# Recognition of a DUF2442 domain-containing protein by a helical minibinder

A surface rich in charge is difficult to bind, because each group buried at an interface must give up water and find a partner in exchange. The site on this DUF2442 domain-containing protein posed that problem in mixed form: carboxylates lay among arginines, beside strands carrying isoleucine, histidine and glycine.

Target sequence: MSSLVSKVRVARAEKVRVTHEELIVDLVDGRTVTVPVQWYPRLANGTPAERRHWRLIGRGEGIHWPDLDEDIGVEDLLAGRPSGESRTSLQRWLKSRRALANTRMQPPRREPRVRGGHRGARG

Starting binder, 66 residues: MNKDEKKRFVKRFRLALHANLPEYVPKVKTMKDVIKVYLKFKKDKKFMKTQEEIKDKIEEEIKKLQ

Computed backbone of the complex, before any changes:
Amino acid sequence: MSSLVSKVRVARAEKVRVTHEELIVDLVDGRTVTVPVQWYPRLANGTPAERRHWRLIGRGEGIHWPDLDEDIGVEDLLAGRPSGESRTSLQRWLKSRRALANTRMQPPRREPRVRGGHRGARG
Amino acid sequence: MNKDEKKRFVKRFRLALHANLPEYVPKVKTMKDVIKVYLKFKKDKKFMKTQEEIKDKIEEEIKKLQ
């Protein structure tokens, strides 16, 4: 019963853009919130493709970037709260990104050097 | 998951809860709480639809408790 009061217009994201310098979020109520991308170091360290790959969660109360494992609440944006991630957590994440890049995420193409055909791995 | 990864996962779960179970958001502060709510509602088709992307990770964590 009492939850009806809590249904008053909660600010929800509708559209998200990330530029080189800014995170720009359009809200369903017509406002636009712009903050420096540097407030969220994972976004600042993401590639353009990773930054573009976002989706809304909680019906727009949060924004999730799957490639960066980052979540930003609209309430935090409106309150002017930057990332609360510790330096240690961020450095661990940066280290794991470098390790994954070095391992190659794609299956390796097999060495061709037998005679040809598909490189069926003997596996 | 390590402690920092759990905190981030809990935050994402809390944000997602606003879609279906907003009254549970204040009750979820740890990964244990995530598991508790998940298990309570895992037979609810509507809730589980919103959890498709994270349910495998939650099930992994549950296995670690066994």

The binder met the site mainly through its first helix, with a further contribution from Glu53 in a loop. All structures and binding effects described here were computed, and would need experiments to confirm them. Each mutant was made from, and compared with, the best design up to that point, called the reference. Residues belong to the binder unless assigned to the target.

1. For Arg8Asp, Arg12Ala and Glu53Lys, the predicted consequence was much weaker binding. In the reference, Arg8 formed a salt bridge with target Glu85, Arg12 bridged to target Asp69 and hydrogen-bonded to target His64, and Glu53 paired with target Arg55. The mutant could not be placed reliably on the target. The charge reversals and the truncation at position 12 presumably undid these pairings, although their separate costs were unknown.

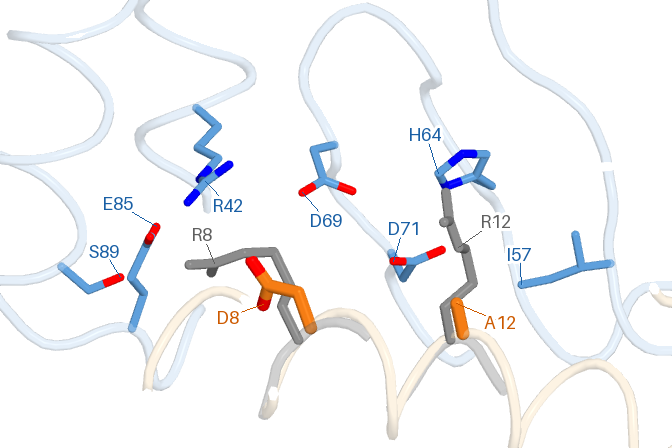
Arg8Asp and Arg12Ala are overlaid on the reference pose, with old side chains gray, new ones orange, and target residues, including His64, Asp69 and Glu85, blue. In every panel, a dashed line is a polar contact in that particular model; the discussion ignores those that don't recur across predictions.

2. Versus the reference, the mutant with Asn2Leu, Arg8Glu and Glu53Asp was computed to be a far weaker binder. Asn2, in a loop, had only grazed target Arg92, which made the other mutations likelier causes. No dependable binding geometry emerged, but Glu8 would have brought negative charge toward target Glu85, and the shorter Asp53 might have struggled to reach target Arg55.

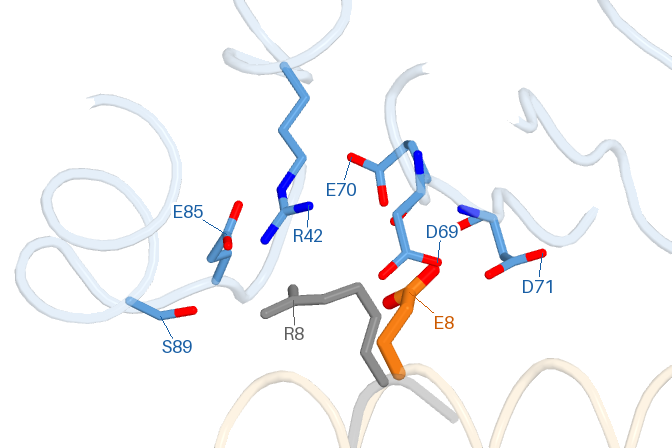
Arg8Glu is overlaid on the reference pose near target Arg42, Glu70 and Glu85.

3. With Asp4Glu, Lys7Glu and Arg12Lys, recognition of the target was expected to deteriorate. Within the first helix, Asp4 had rested against target Ser89 and paired with target Arg92, whereas Lys7 had no lasting partner. The mutant's placement was uncertain. Lysine kept the charge at position 12 but lacked the flat guanidinium group, which may have suited packing against target His64 and Asp71.

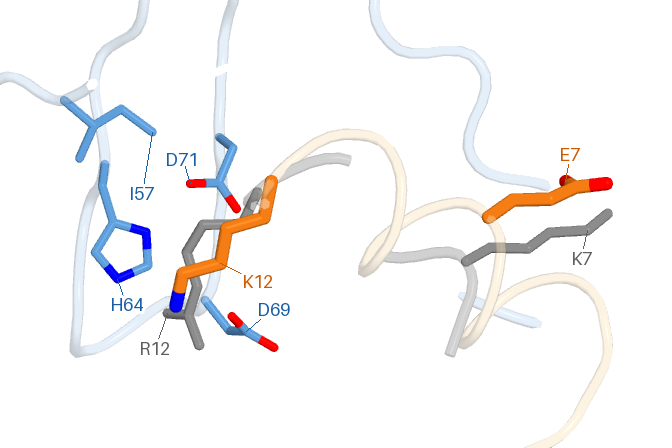
Arg12Lys and Lys7Glu are shown with target Ile57, His64, Asp69 and Asp71.

4. Ala16Glu, His18Arg and Pro26Ser were predicted to improve binding. Ala16 had scarcely reached target Ile57 and Gly58; Glu16 lay against that isoleucine and formed a salt bridge with target Arg55. His18 had hydrogen-bonded to target Glu61, whereas the longer, positively charged Arg18 formed salt bridges with target Glu61 and Glu75. Position 26, in the second helix, made no persistent contact before or after. Better charge pairing was a plausible explanation, though no mutation could be credited alone. This mutant became the reference.

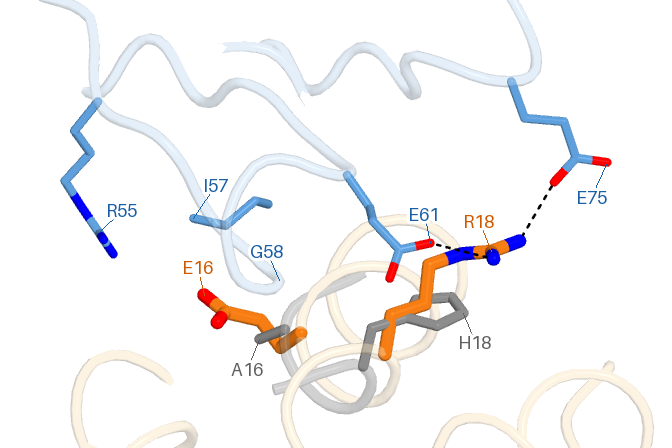
His18Arg and Ala16Glu are shown with target Arg55, Ile57, Glu61 and Glu75.

5. A single change was made, Pro22Ser, and the predicted outcome was a large improvement. Neither residue at this second-helix position engaged the target steadily, so direct contacts did not explain the gain. Serine restores the backbone amide hydrogen that proline lacks, and may have let the helix settle more favorably. The mutation was carried forward in the new reference.

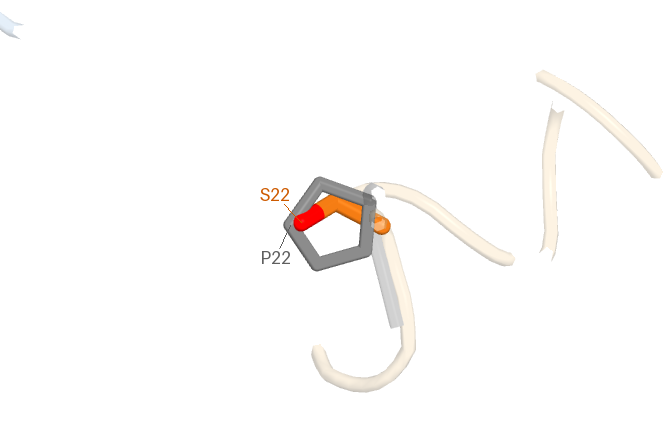
Pro22Ser is shown with no target residue near enough to be drawn.

6. The complex bearing Lys11Tyr, Arg12Tyr and Arg18Leu was predicted to be much looser than that of the reference. Lys11 had hydrogen-bonded to the backbone of target Asp71, whose side chain was by now the salt-bridge partner of Arg12. Arg18 had paired with target Glu61 and Glu75. The mutant found no convincing orientation, plausibly because neutral side chains left this acidic stretch without countercharges.

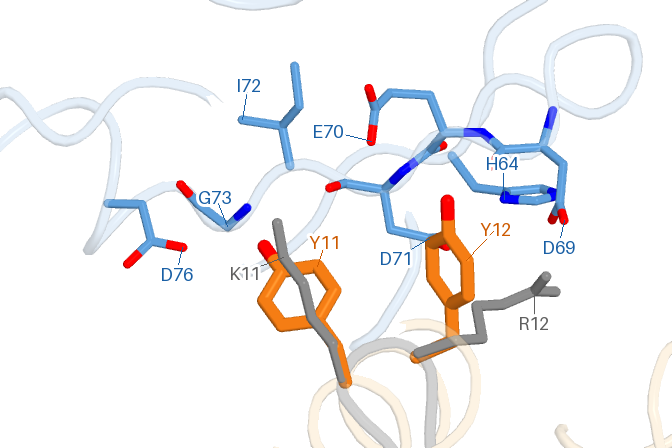
Lys11Tyr and Arg12Tyr are overlaid on the reference pose near target His64, Asp69 and Asp71.

7. For Asn2Phe, Arg12Pro and Glu53Asp, the computed consequence was a severe loss of binding, with no well-defined complex. Proline could not reproduce the interactions of Arg12 with target His64 and Asp71, and might also have distorted the first helix. The accompanying loop mutations, at positions formerly beside target Arg92 and Arg55, could have added to the cost.

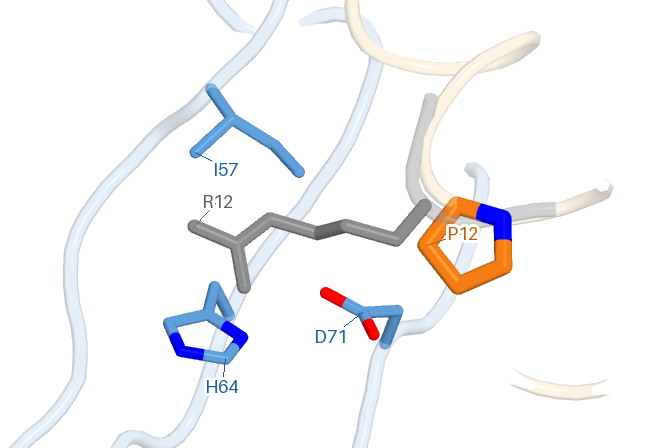
Arg12Pro is overlaid on the reference pose near target Ile57, His64 and Asp71.

8. Versus the reference, Glu16Ser was predicted to give the weaker binder. Glu16 no longer bridged to target Arg55 in this reference, but still leaned on target Ile57. Serine lost that contact and merely brushed target Gly58. Because the mutation stood alone, it showed that glutamate was favored over serine here, perhaps for the packing of its methylene groups or its greater tendency to form a helix.

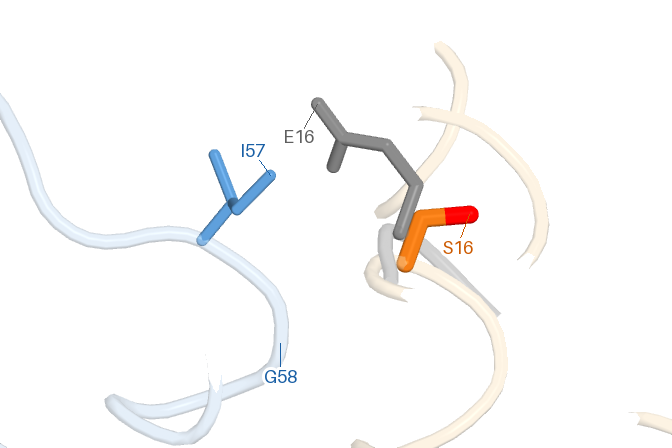
Glu16Ser is shown with target Ile57 and Gly58.

9. With Arg12Tyr, Leu15Val and Glu53Met, recognition was expected to deteriorate sharply. Leu15, in the first helix, had covered target Ile57, Gly62 and Gly73, where the glycines allow a close approach to the backbone. The shorter, branched valine may have filled this patch poorly, while the other mutations removed the charges that paired with target Asp71 and Arg55. The mutant's position was too uncertain to confirm either idea.

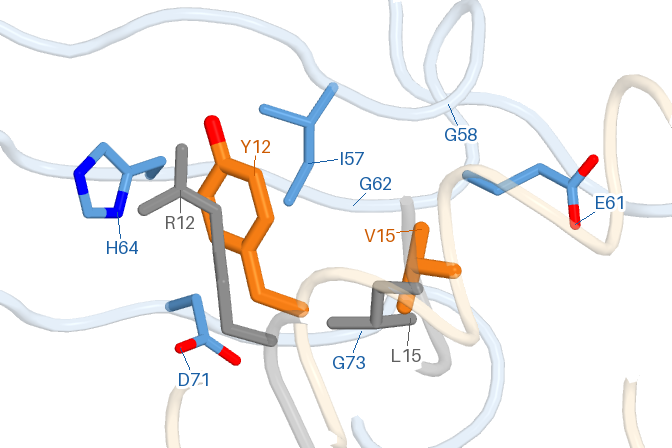
Arg12Tyr and Leu15Val are shown with target Ile57, Gly62, His64 and Gly73.

10. Asp4Glu, Arg12Glu and Ala19Val greatly impaired predicted binding, leaving no trustworthy arrangement of the partners. In the reference, Asp4 hydrogen-bonded to target Ser86, while Ala19 of the first helix sat against target Gly58 and made a backbone hydrogen bond to target Arg59. Glu12 would probably have repelled target Asp71, and valine may have crowded the target loop.

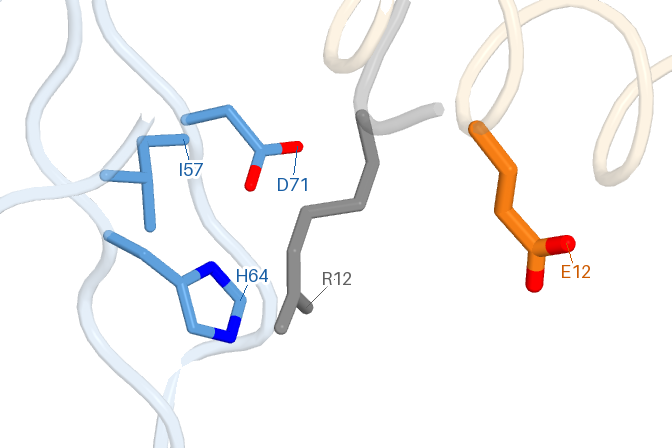
Arg12Glu is shown with target Ile57, His64 and Asp71.

11. The binder received Asp4Pro, Ala19Leu and Glu53Pro, and the modelled outcome was a steep decline. Its new contacts could not be established. The prolines removed carboxylates that had faced target Ser86 and Arg55, and also restricted the backbone. Leucine may have been too large for the close approach that alanine made to target Gly58.

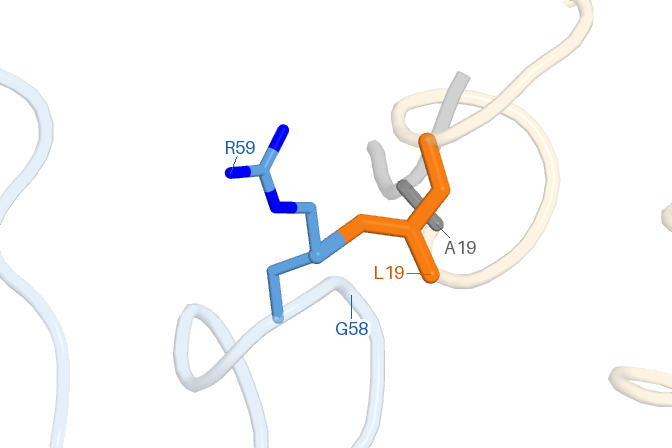
Ala19Leu is shown with target Gly58 and Arg59.

12. The complex bearing Asp4Glu, Lys11Ala and Arg12Asn was computed to be far looser than that of the reference, and its geometry was unresolved. Alanine could not supply the side-chain hydrogen bond of Lys11, nor asparagine the charge of Arg12. Both interactions had converged on target Asp71, suggesting a lost hold on that strand, although lengthening residue 4 may also have mattered.

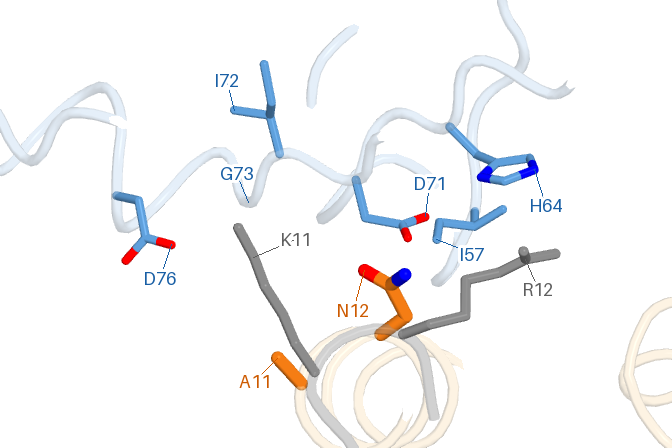
Arg12Asn and Lys11Ala are overlaid on the reference pose near target His64, Asp71 and Ile72.

13. For Asp4Glu, Arg8Lys and Ala19Leu, the predicted consequence was much weaker binding, although every charge was conserved. Despite lying against the like-charged target Arg42, Arg8 had bridged to target Glu70 and Glu85 and hydrogen-bonded to the backbone of target Asp69. Lysine may have been unable to span this network. With no reliable placement of the mutant, crowding by Leu19 or a poor fit of Glu4 remained possible too.

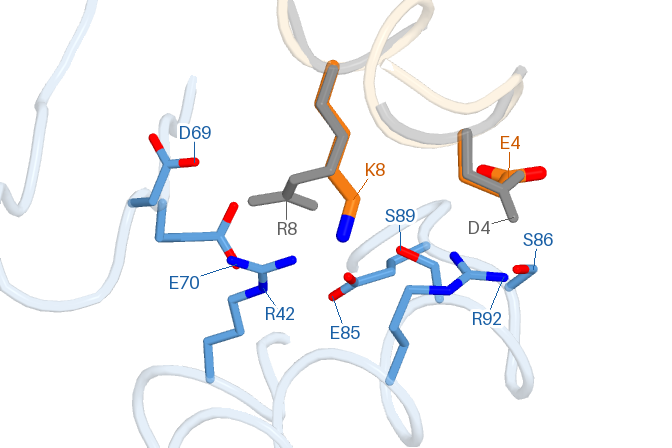
Arg8Lys and Asp4Glu are overlaid on the reference pose near target Arg42, Glu70, Glu85 and Ser86.

14. Versus the reference, the mutant with Leu15Phe, Arg18Glu and Ala19Val was predicted to bind far more weakly, and no clear binding mode emerged. Glu18 would have faced target Glu61 and Glu75 with their own charge. Phenylalanine and valine also added bulk where leucine and alanine had fitted against target glycines, possibly holding the helix away from the surface.

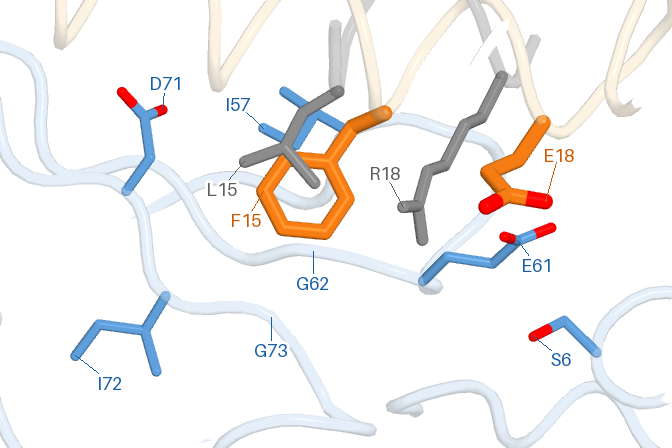
Leu15Phe and Arg18Glu are shown with target Ile57, Glu61, Gly62 and Gly73.

15. With Leu39Glu, Lys46Glu and Gln51Met, recognition was expected to improve. Position 39 lay in the third helix and positions 46 and 51 in the fourth, and none touched the target consistently before or after mutation. Their contacts therefore offered no explanation, although reducing the positive charge of this lysine-rich binder might have helped its fold. All three were retained in the new reference.

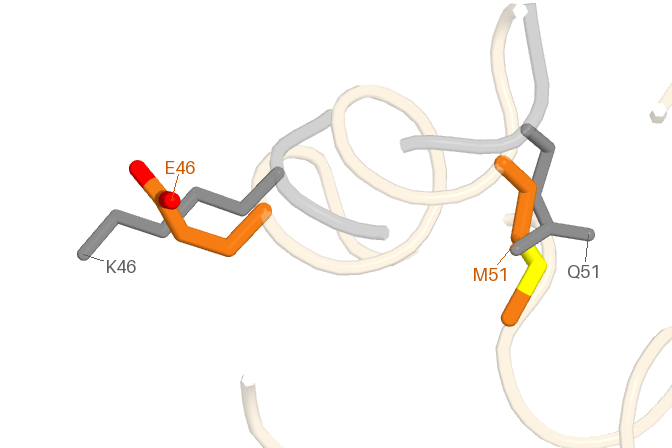
Lys46Glu and Gln51Met are shown with no target residue near enough to be drawn.

16. Arg12Met, Arg18Glu and Ala19Val severely impaired modelled binding, and the mutant lacked a credible docked position. Methionine offered a long side chain but not the charge with which Arg12 had engaged target Asp71. Repulsion between Glu18 and the target glutamates, and crowding of Val19 against target Gly58 and Arg59, could have compounded that loss.

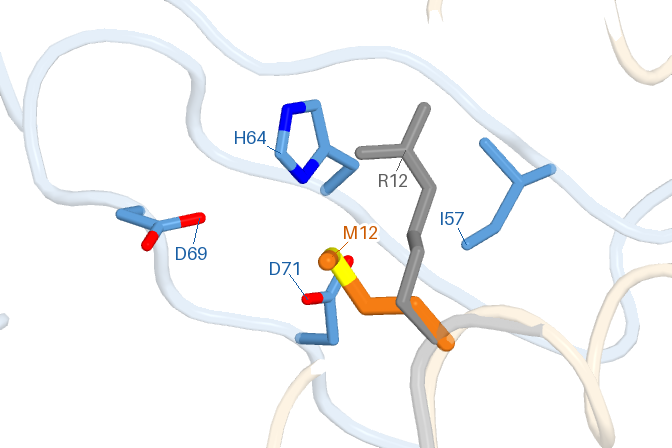
Arg12Met is overlaid on the reference pose near target His64, Asp69 and Asp71.

17. The binder received Asn2Gln, Arg8Tyr and Arg12Trp, and the predicted outcome was a large decline. Asn2 had been peripheral, whereas the arginines had combined packing with salt bridges to target Glu70, Glu85 and Asp71. Aromatic rings offered flat surfaces without positive charge, which was probably insufficient, though the mutant complex was too poorly defined to show its contacts.

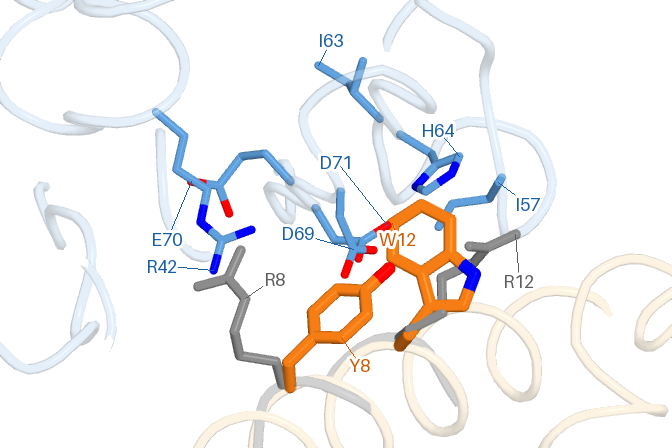
Arg8Tyr and Arg12Trp are overlaid on the reference pose near target Arg42, His64, Glu70 and Asp71.

The best design overall was mutant 15, which carried Ala16Glu, His18Arg, Pro22Ser, Pro26Ser, Leu39Glu, Lys46Glu and Gln51Met. It was predicted to bind far better than the starting design, through a confidently modelled interface.

Final sequence: MNKDEKKRFVKRFRLELRANLSEYVSKVKTMKDVIKVYEKFKKDKEFMKTMEEIKDKIEEEIKKLQ

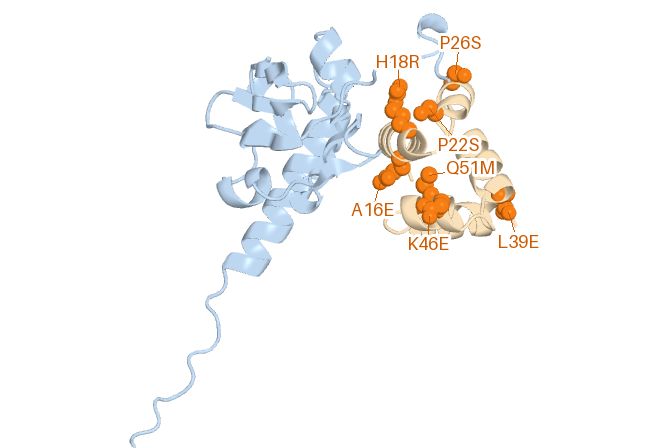
The whole final complex is shown with the target pale blue, the binder pale orange, and side chains that differ from the start as orange spheres.

For this target, the predictions favored a helix presenting basic residues around a compact nonpolar center. Arg8 paired with target Glu70 and Glu85, Lys11 and Arg12 held target Asp71, with Arg12 also engaging target His64, and Arg18 reached target Glu61 and Glu75. Leu15 covered the target's isoleucine and glycine patch, Glu16 added packing on target Ile57, and the small Ala19 fitted against the target loop, where Asn20 hydrogen-bonded to target Arg59. The acidic Asp4 and Glu53 complemented target Arg92 and Arg55, respectively. Away from the interface, serine was strongly preferred to proline at position 22, and Glu39, Glu46 and Met51 were favored as a group.

The predictions disfavored shortening Glu16 to serine. They also disfavored mutants that removed or reversed the interfacial charges, substituted lysine for Arg8 or Arg12, changed the length of Asp4 or Glu53, reshaped Leu15 or enlarged Ala19. Those mutations always came in combination, so they argued for preserving the whole pattern of charge and fit more firmly than for any one residue within it.